Tuning an antibody Fv against bacterial acylphosphatase

The target is a bacterial acylphosphatase, and the binder is an antibody Fv with a heavy chain (HC) and a light chain (LC), each numbered sequentially. All structures and binding effects here are model predictions, so experiments might show something different.

Target sequence: MTKRWRIKVRGKVQGVFYRVSTAEKATALGLVGWVKNEPDGSVLLEVEGDDSPLTAFVNWLSEGPPMAVVIGVDQSEIAVLGSEYKFEVRY

Starting design: VH: QVQLVQSGAEVKKPGSSVKVSCKASGYTFTDHFMHWVRQAPGQGLEWIGVIDPENGKTAYNQKFKGRATITADKSTSTAYMELSSLRSEDTAVYYCARGYKDIEEDIALFDVWGQGTLVTVSS VL: QIQLTQSPSSLSASVGDRVTITCSASSSVFEMYWYQQKPGKAPKAWIYKTSNLVSGVPSRFSGSGSGTDYTLTISSLQPEDFATYYCQQQYFGLATFGGGTKVEIK

In silico complex, binder last:
Amino acid sequence: MTKRWRIKVRGKVQGVFYRVSTAEKATALGLVGWVKNEPDGSVLLEVEGDDSPLTAFVNWLSEGPPMAVVIGVDQSEIAVLGSEYKFEVRY
Amino acid sequence: QVQLVQSGAEVKKPGSSVKVSCKASGYTFTDHFMHWVRQAPGQGLEWIGVIDPENGKTAYNQKFKGRATITADKSTSTAYMELSSLRSEDTAVYYCARGYKDIEEDIALFDVWGQGTLVTVSS
Amino acid sequence: QIQLTQSPSSLSASVGDRVTITCSASSSVFEMYWYQQKPGKAPKAWIYKTSNLVSGVPSRFSGSGSGTDYTLTISSLQPEDFATYYCQQQYFGLATFGGGTKVEIK
């Protein structure tokens, strides 16, 4: 069943290709949504898709790309939009 | 003026190790990545690995994992690349290159390069 | 690991010719970077994020592409463009270079 998560990733996650790597991972898993940098140094994203791909995606978020240092991943379920066709980086 | 100055040429025997230095000046050393790239005579560029001087985190080309060690000394603004168990095919010019870090754009540009260090491996 | 294949490996062209160099990735990448290298010198940054010229690069150079297929084009080849050109990508922070394209002037 389709779900949507709002996720905040904390750590050394800006300037280490986290957003672009997140978009690539989400796209490879058939997920839609967006990811952006936050002024507090965190990365914020919303992701929508089926349970199994979403679980795989969230597991990857805790590792990220090789130069990232992830210290926390906070997630909450939010309402499905059903209107997105891609996963994109927002600047 | 941003500048990367590398240590001098080396002649090494097979089985030994080499450590090449790269001293940075003209910018805040910990603000940008440092990469190592090599070029065998008449051949193309081959990426070895990267270090973030701020926290010491590294990543390597799998081909060199286990043989290459990249380090950085913040106090001297100097990065190092050590390659062990040298073979004749490791003969190359070794470059350090600054990986420009832009928090907002995630740029992957190697914008400033050192002059290169020739390492010759022969018996 | 992503492989980059450049084509051709070398070419000869006359001053004024239009030159196109291709770079193909083994799987989709976000963007492509290009470097110019002259004999005996370190590479120089040339094009970043697929189509942006590094400051000081002549406007006769351009870059384009998406997905797996990228190009560097010189609209009117000049004698100073004699060099080897390398494409580069950095997927997940892991860099890969193409094999290079040597451009020779006839």
């Amino acid at each position: 069943m389709t779900k949507r998560w709002r996720i905040k990733v904390r750590g050394k996650v800006q300037g280490v290709f986290y957003r672009v790597s997140t978009a690539e991972k989400a796209t490879a898993l058939g997920l839609v949504g967006w990811v952006k940098n936050e002024p507090d140094g965190s990365v914020l994203l919303e992701v929508e898709g089926d349970d199994s791909p979403l679980t795989a995606f969230v597991n990857w978020l805790s590792e990220g790309p090789p130069m990232a240092v992830v210290i926390g991943v906070d997630q909450s379920e939010i309402a499905v939009l059903g209107s997105e066709y891609k996963f994109e980086v927002r600047y | 003026q941003v500048q990367l100055v590398q240590s001098g040429a080396e002649v090494k025997k097979p089985g030994s190790s080499v450590k090449v230095s790269c001293k940075a000046s003209g910018y805040t050393f910990t603000d940008h990545f440092m990469h190592w790239v090599r070029q065998a005579p008449g051949q193309g560029l081959e990426w070895i690995g990267v270090i973030d001087p701020e926290n010491g985190k590294t990543a390597y080309n799998q081909k060199f994992k286990g043989r290459a060690t990249i380090t950085a000394d913040k106090s001297t603004s100097t990065a190092y690349m050590e390659l062990s168990s040298l073979r004749s095919e490791d003969t190359a010019v070794y470059y350090c290159a600054r990986g420009y870090k832009d928090i907002e754009e995630d740029i992957a540009l190697f914008d400033v390069w050192g002059q290169g260090t020739l390492v010759t491996v022969s018996s | 690991q992503i492989q980059l294949t450049q084509s051709p490996s070398s070419l000869s062209a006359s001053v004024g010719d239009r030159v196109t160099i291709t770079c193909s990735a083994s799987s989709s990448v976000f963007e492509m970077y290009w470097y110019q290298q002259k004999p005996g010198k370190a590479p120089k940054a040339w094009i970043y994020k697929t189509s942006n010229l590094v400051s000081g690069v002549p406007s006769r150079f351009s870059g384009s592409g998406s997905g797996t297929d990228y190009t560097l084009t010189i609209s009117s080849l000049q004698p100073e463009d004699f060099a080897t050109y390398y494409c580069q990508q950095q997927y997940f922070g892991l860099a890969t270079f193409g094999g290079g394209t040597k451009v020779e002037i006839k």

The starting design sits across two target loops and a helix. HC D106 packs against target F17, hydrogen-bonds to its backbone and forms a salt bridge with target R19. HC F33 rests on target V16 and M67, while HC E54 pairs with target K12. LC F30, Y91 and F92 cover the helix around target V20, S21 and E24. This design is the first running best.

Trial 1. Two HC substitutions, E to H at position 104 and D to F at position 106, sharply reduce predicted binding. Both original residues engage target R19, HC E104 through its backbone and HC D106 through its charge. The variant cannot be placed reliably, so its contacts are unknown, though removing two acids beside an arginine is a plausible cause.

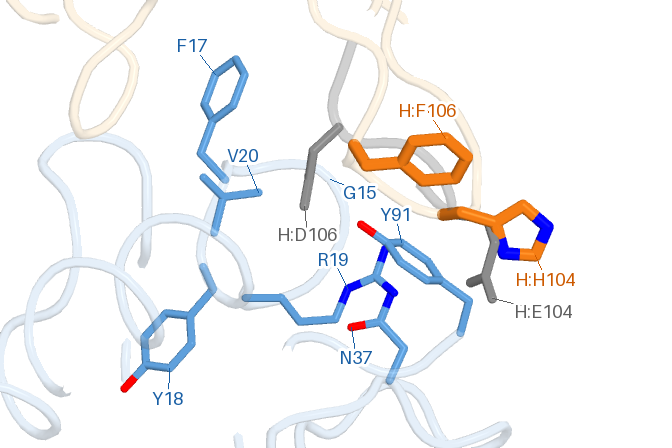
HC E to H at 104 and D to F at 106, with old side chains gray, new ones orange, and target residues, including F17 and R19, blue. The close-ups each come from a single predicted structure, whose polar contacts are dashed; a bond that most other predictions lack is treated as absent in the text.

Trial 2. With HC I to T at position 107, predicted binding is essentially unchanged. Either side chain only grazes target F17, which may explain why a smaller, polar one is tolerated. Extra packing appears elsewhere, but the substitution is not kept.

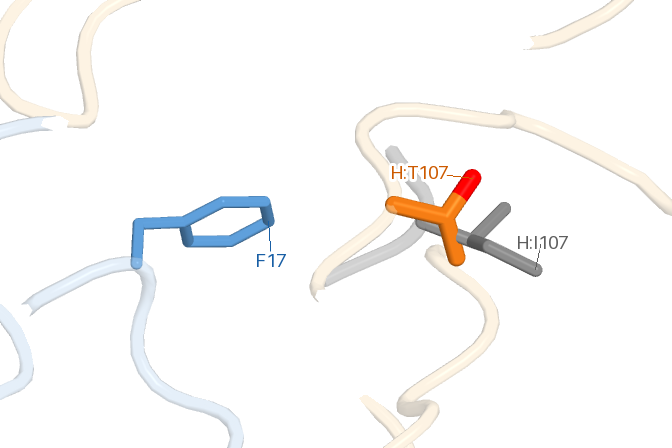
HC I to T at 107, beside target F17.

Trial 3. HC A to G at position 59 comes with HC D to L at position 106, and predicted binding is reduced. Leucine cannot replace the salt bridge to target R19 and finds no stable contact, while position 59 stays at the fringe. HC E104 now pairs with that arginine, apparently without making up the loss.

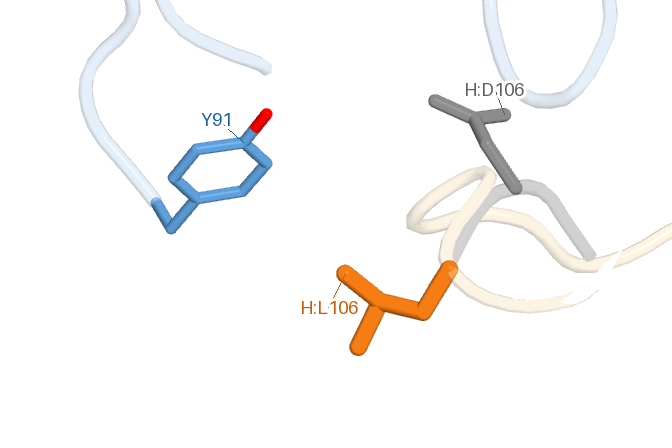
HC D to L at 106 near target Y91, with the old binder laid onto the new pose.

Trial 4. Combining HC I to M at position 103 with LC F to I at position 92 leaves predicted binding about the same. Methionine keeps the packing against target Q14 and the backbone hydrogen bond to target N37, but loses the one to target R19. LC I92 stays on target S21 and trades E24 for P66. Both positions seem to accept another hydrophobic residue, and neither substitution is carried forward.

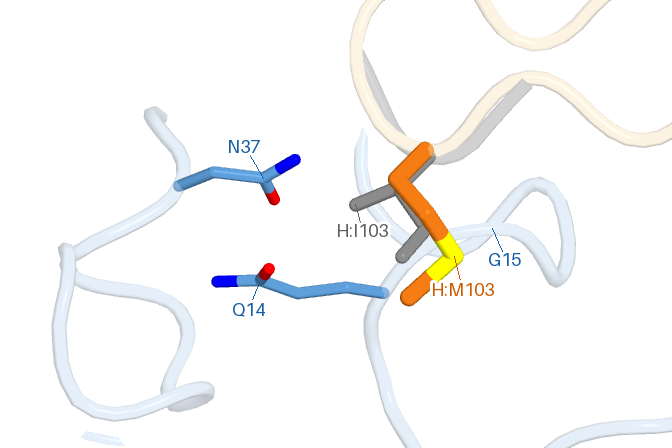
HC I to M at 103, with target Q14, G15 and N37.

Trial 5. HC E to L at position 104 reduces predicted binding. The backbone hydrogen bond to target R19 survives, so the contacts do not explain the drop. Glutamate may contribute a looser attraction to the arginine that leucine cannot.

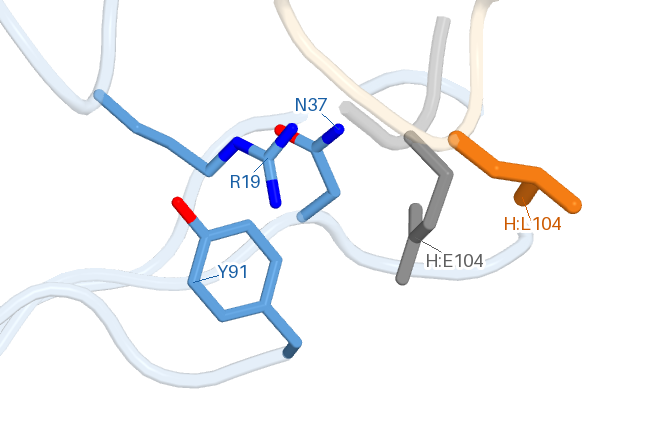
HC E to L at 104, with target R19, N37 and Y91.

Trial 6. After LC G to E at position 93, predicted binding is reduced. Glycine only brushes target F17, whereas glutamate packs against target P66. Placing a charge against a nonpolar ring may be costly, or the loop may need glycine's backbone freedom.

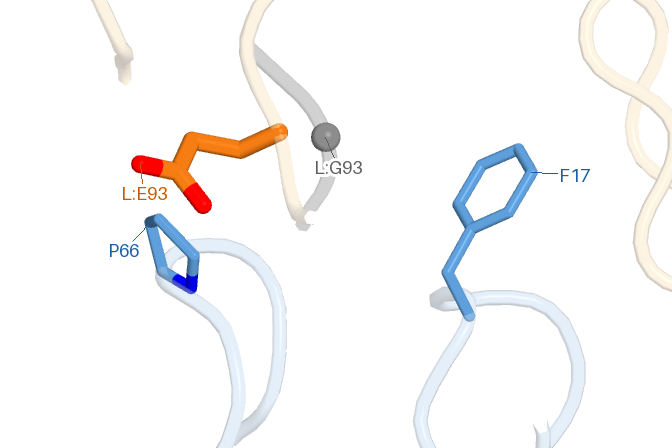
LC G to E at 93, with target F17 and P66.

Trial 7. LC F to I at position 92, now on its own, makes no real difference to predicted binding. Isoleucine holds on to target S21 and lets go of target E24, suggesting that the aromatic ring is dispensable. The starting design remains the running best.

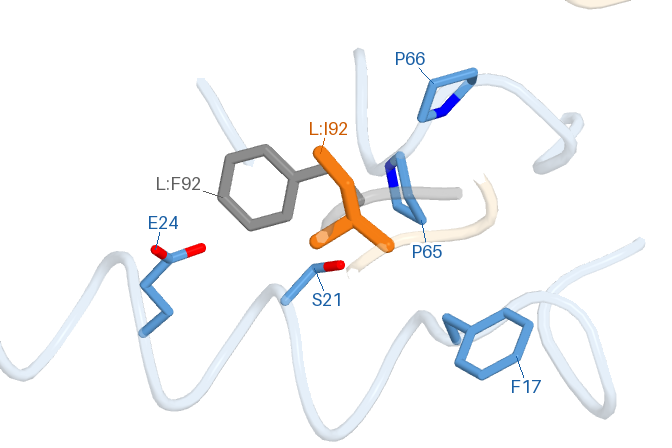
LC F to I at 92, near target S21, E24 and P66.

Trial 8. The HC takes A to S at position 59 and D to A at position 106, which together reduce predicted binding. Serine, like the alanine it replaces, hardly reaches target P66 and M67. HC A106 loses the salt bridge to target R19 and the hydrogen bond to the target F17 backbone. That looks the likelier cause, although the pairing leaves it unproven.

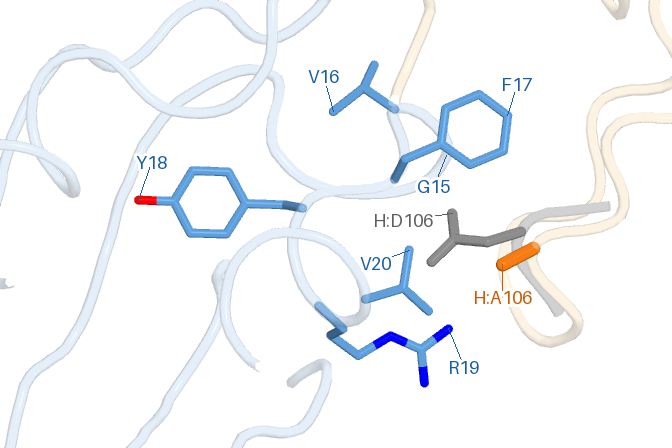
HC D to A at 106, near target F17, R19 and V20.

Trial 9. With LC F to W at position 92 and LC G to M at position 93, predicted binding is reduced. Tryptophan leaves target S21, hydrogen-bonds to target E24 and reaches K25 and W60. Methionine spreads over target F17, P66 and M67. Meanwhile HC K57 loses its hydrogen bond to the target A68 backbone, so the added bulk may disturb the wider fit.

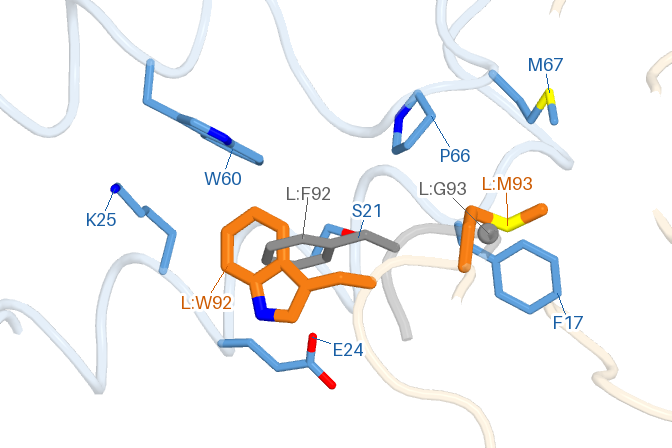
LC F to W at 92 and G to M at 93, near target F17, E24, W60 and P66.

Trial 10. HC N to D at position 55, together with LC F to Q at position 30, improves predicted binding. Where asparagine only skirts target K12, aspartate forms a salt bridge, and HC D52 joins in as HC E54 lets go. LC Q30 keeps the packing against target E24 but loses V20. Better charge pairing with the lysine may help, as may a polar side chain beside the glutamate, but their effects cannot be separated. Both substitutions enter the running best.

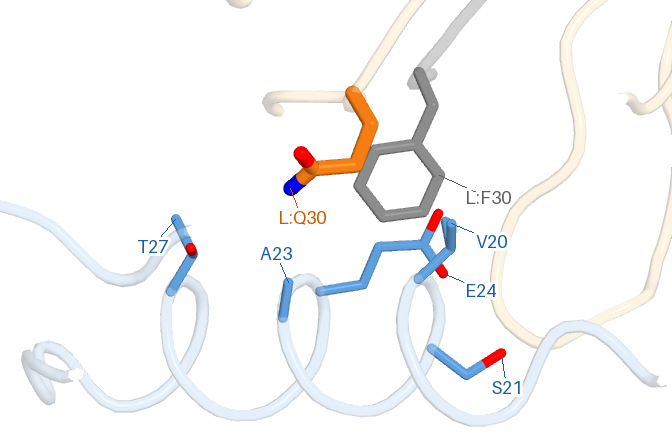
LC F to Q at 30, near target V20, A23 and E24.

Trial 11. LC G to V at position 93 reduces predicted binding relative to the new running best. Valine adds packing against target F17, P66 and M67, but LC Q90 comes off target F17 and LC F92 loses its backbone hydrogen bond to target E24. Since both charged and nonpolar replacements fare poorly, glycine's small size or flexibility probably matters.

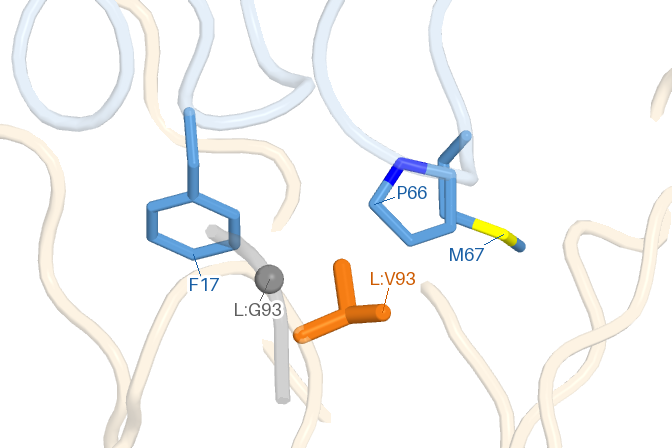
LC G to V at 93, with target F17, P66 and M67.

Trial 12. HC I to Y at position 103 is paired with HC A to I at position 108, and predicted binding is reduced. Tyrosine keeps the old contacts and adds target G15, while isoleucine takes alanine's place against target F17. HC D106 no longer packs against that ring, which hints at crowding by one or both larger side chains.

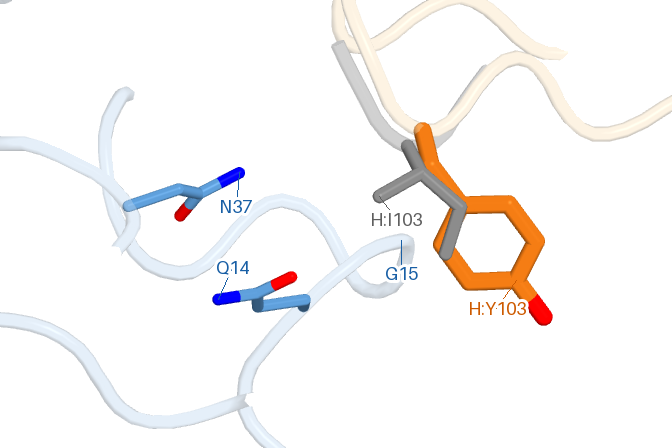
HC I to Y at 103, with target Q14, G15 and N37.

Trial 13. With LC F to L at position 92, predicted binding is improved. In the running best, phenylalanine touches target S21, E24, K25 and W60. Leucine keeps only the S21 packing and the backbone hydrogen bond to E24. The contacts alone do not explain the gain, though leucine may sit more comfortably against the helix. This variant becomes the running best.

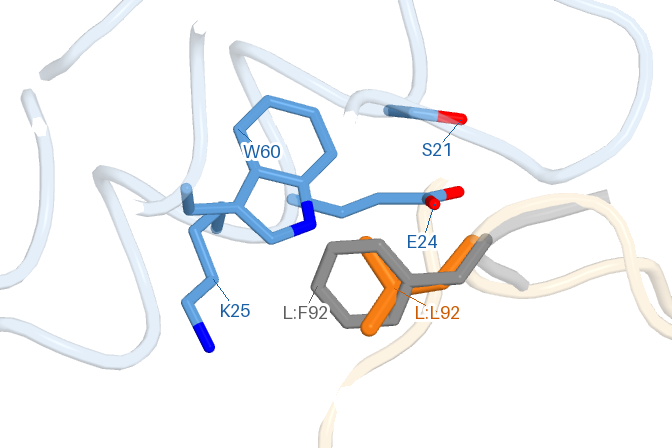
LC F to L at 92, with target S21, E24, K25 and W60.

Trial 14. LC L to F at position 94 leaves predicted binding effectively unchanged. The ring turns a glancing touch on target P66 into firmer packing, and HC V50 regains target M67. More nonpolar contact here seems to add little, and leucine stays.

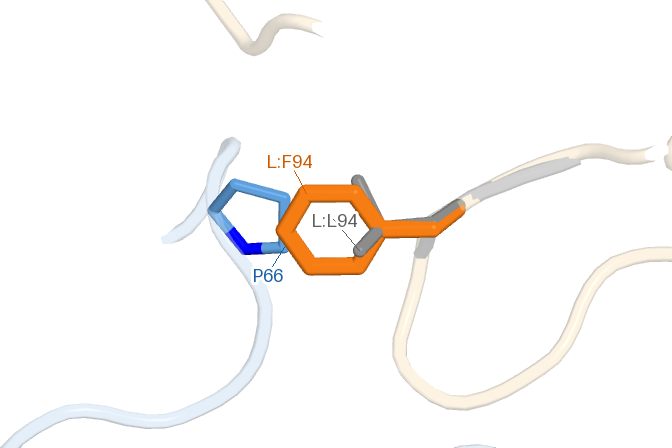
LC L to F at 94, beside target P66.

Trial 15. HC F to D at position 33 greatly reduces predicted binding. Phenylalanine lies against target V16, F17 and M67, a hydrophobic patch spanning both loops. Aspartate makes no lasting contact, presumably because a short, charged side chain can neither cover that patch nor find a partner in it.

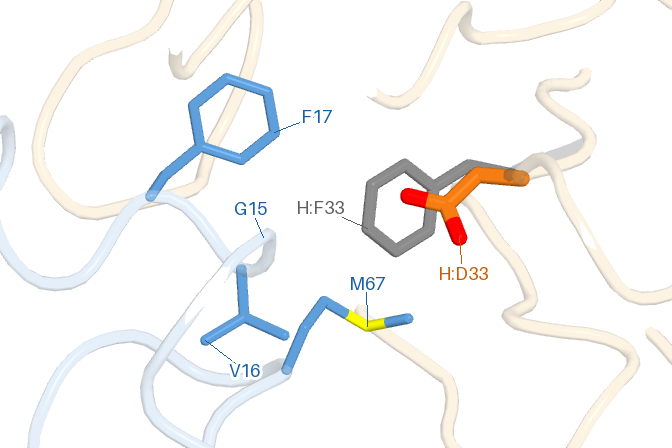
HC F to D at 33, near target V16, F17 and M67.

Trial 16. When HC K to Y at position 57 joins HC D to Q at position 106, predicted binding is sharply reduced. In the running best, the lysine lies along target M67 and V69. The aspartate packs against target F17 and V20, pairs with target R19 and hydrogen-bonds to target Y91. The variant has no trustworthy pose. Losing the acid fits the other trials at position 106, but the tyrosine may share the blame.

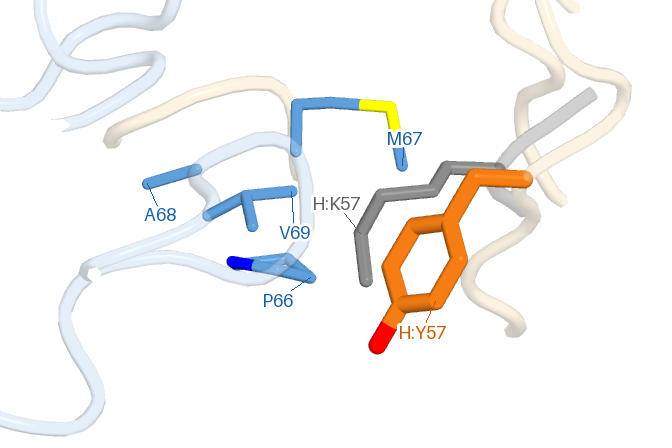
HC K to Y at 57 near target M67 and V69, with the variant laid onto the earlier design's pose.

The best design overall comes from trial 13 and carries HC N to D at position 55, LC F to Q at position 30 and LC F to L at position 92. Its predicted binding is greatly improved over the start, and its interface is modelled with confidence.

Final design: VH: QVQLVQSGAEVKKPGSSVKVSCKASGYTFTDHFMHWVRQAPGQGLEWIGVIDPEDGKTAYNQKFKGRATITADKSTSTAYMELSSLRSEDTAVYYCARGYKDIEEDIALFDVWGQGTLVTVSS VL: QIQLTQSPSSLSASVGDRVTITCSASSSVQEMYWYQQKPGKAPKAWIYKTSNLVSGVPSRFSGSGSGTDYTLTISSLQPEDFATYYCQQQYLGLATFGGGTKVEIK

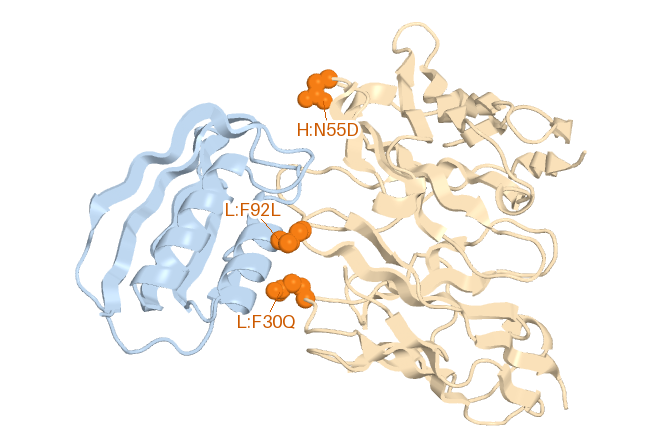
The final complex, with the target pale blue, the binder pale orange and side chains that differ from the start as orange spheres.

Against this target, the predictions favor a hydrophobic center flanked by acids. HC F33 covers target V16, F17 and M67, with HC A108 and LC Q90 also meeting F17. HC D52 and D55 pair with target K12, while HC D106 pairs with target R19 and HC E104 sits close by. Every variant lacking HC D106 fares worse, although each also carries another substitution.

Along the target helix, the predictions favor a medium-sized leucine at LC 92 and, at least alongside HC D55, a polar glutamine at LC 30. HC 107 and LC 94 tolerate the replacements tried. The changes to avoid, on these predictions, are putting an acid at HC 33, removing the acids near target R19, giving LC G93 a side chain, and enlarging HC 103 and 108 together.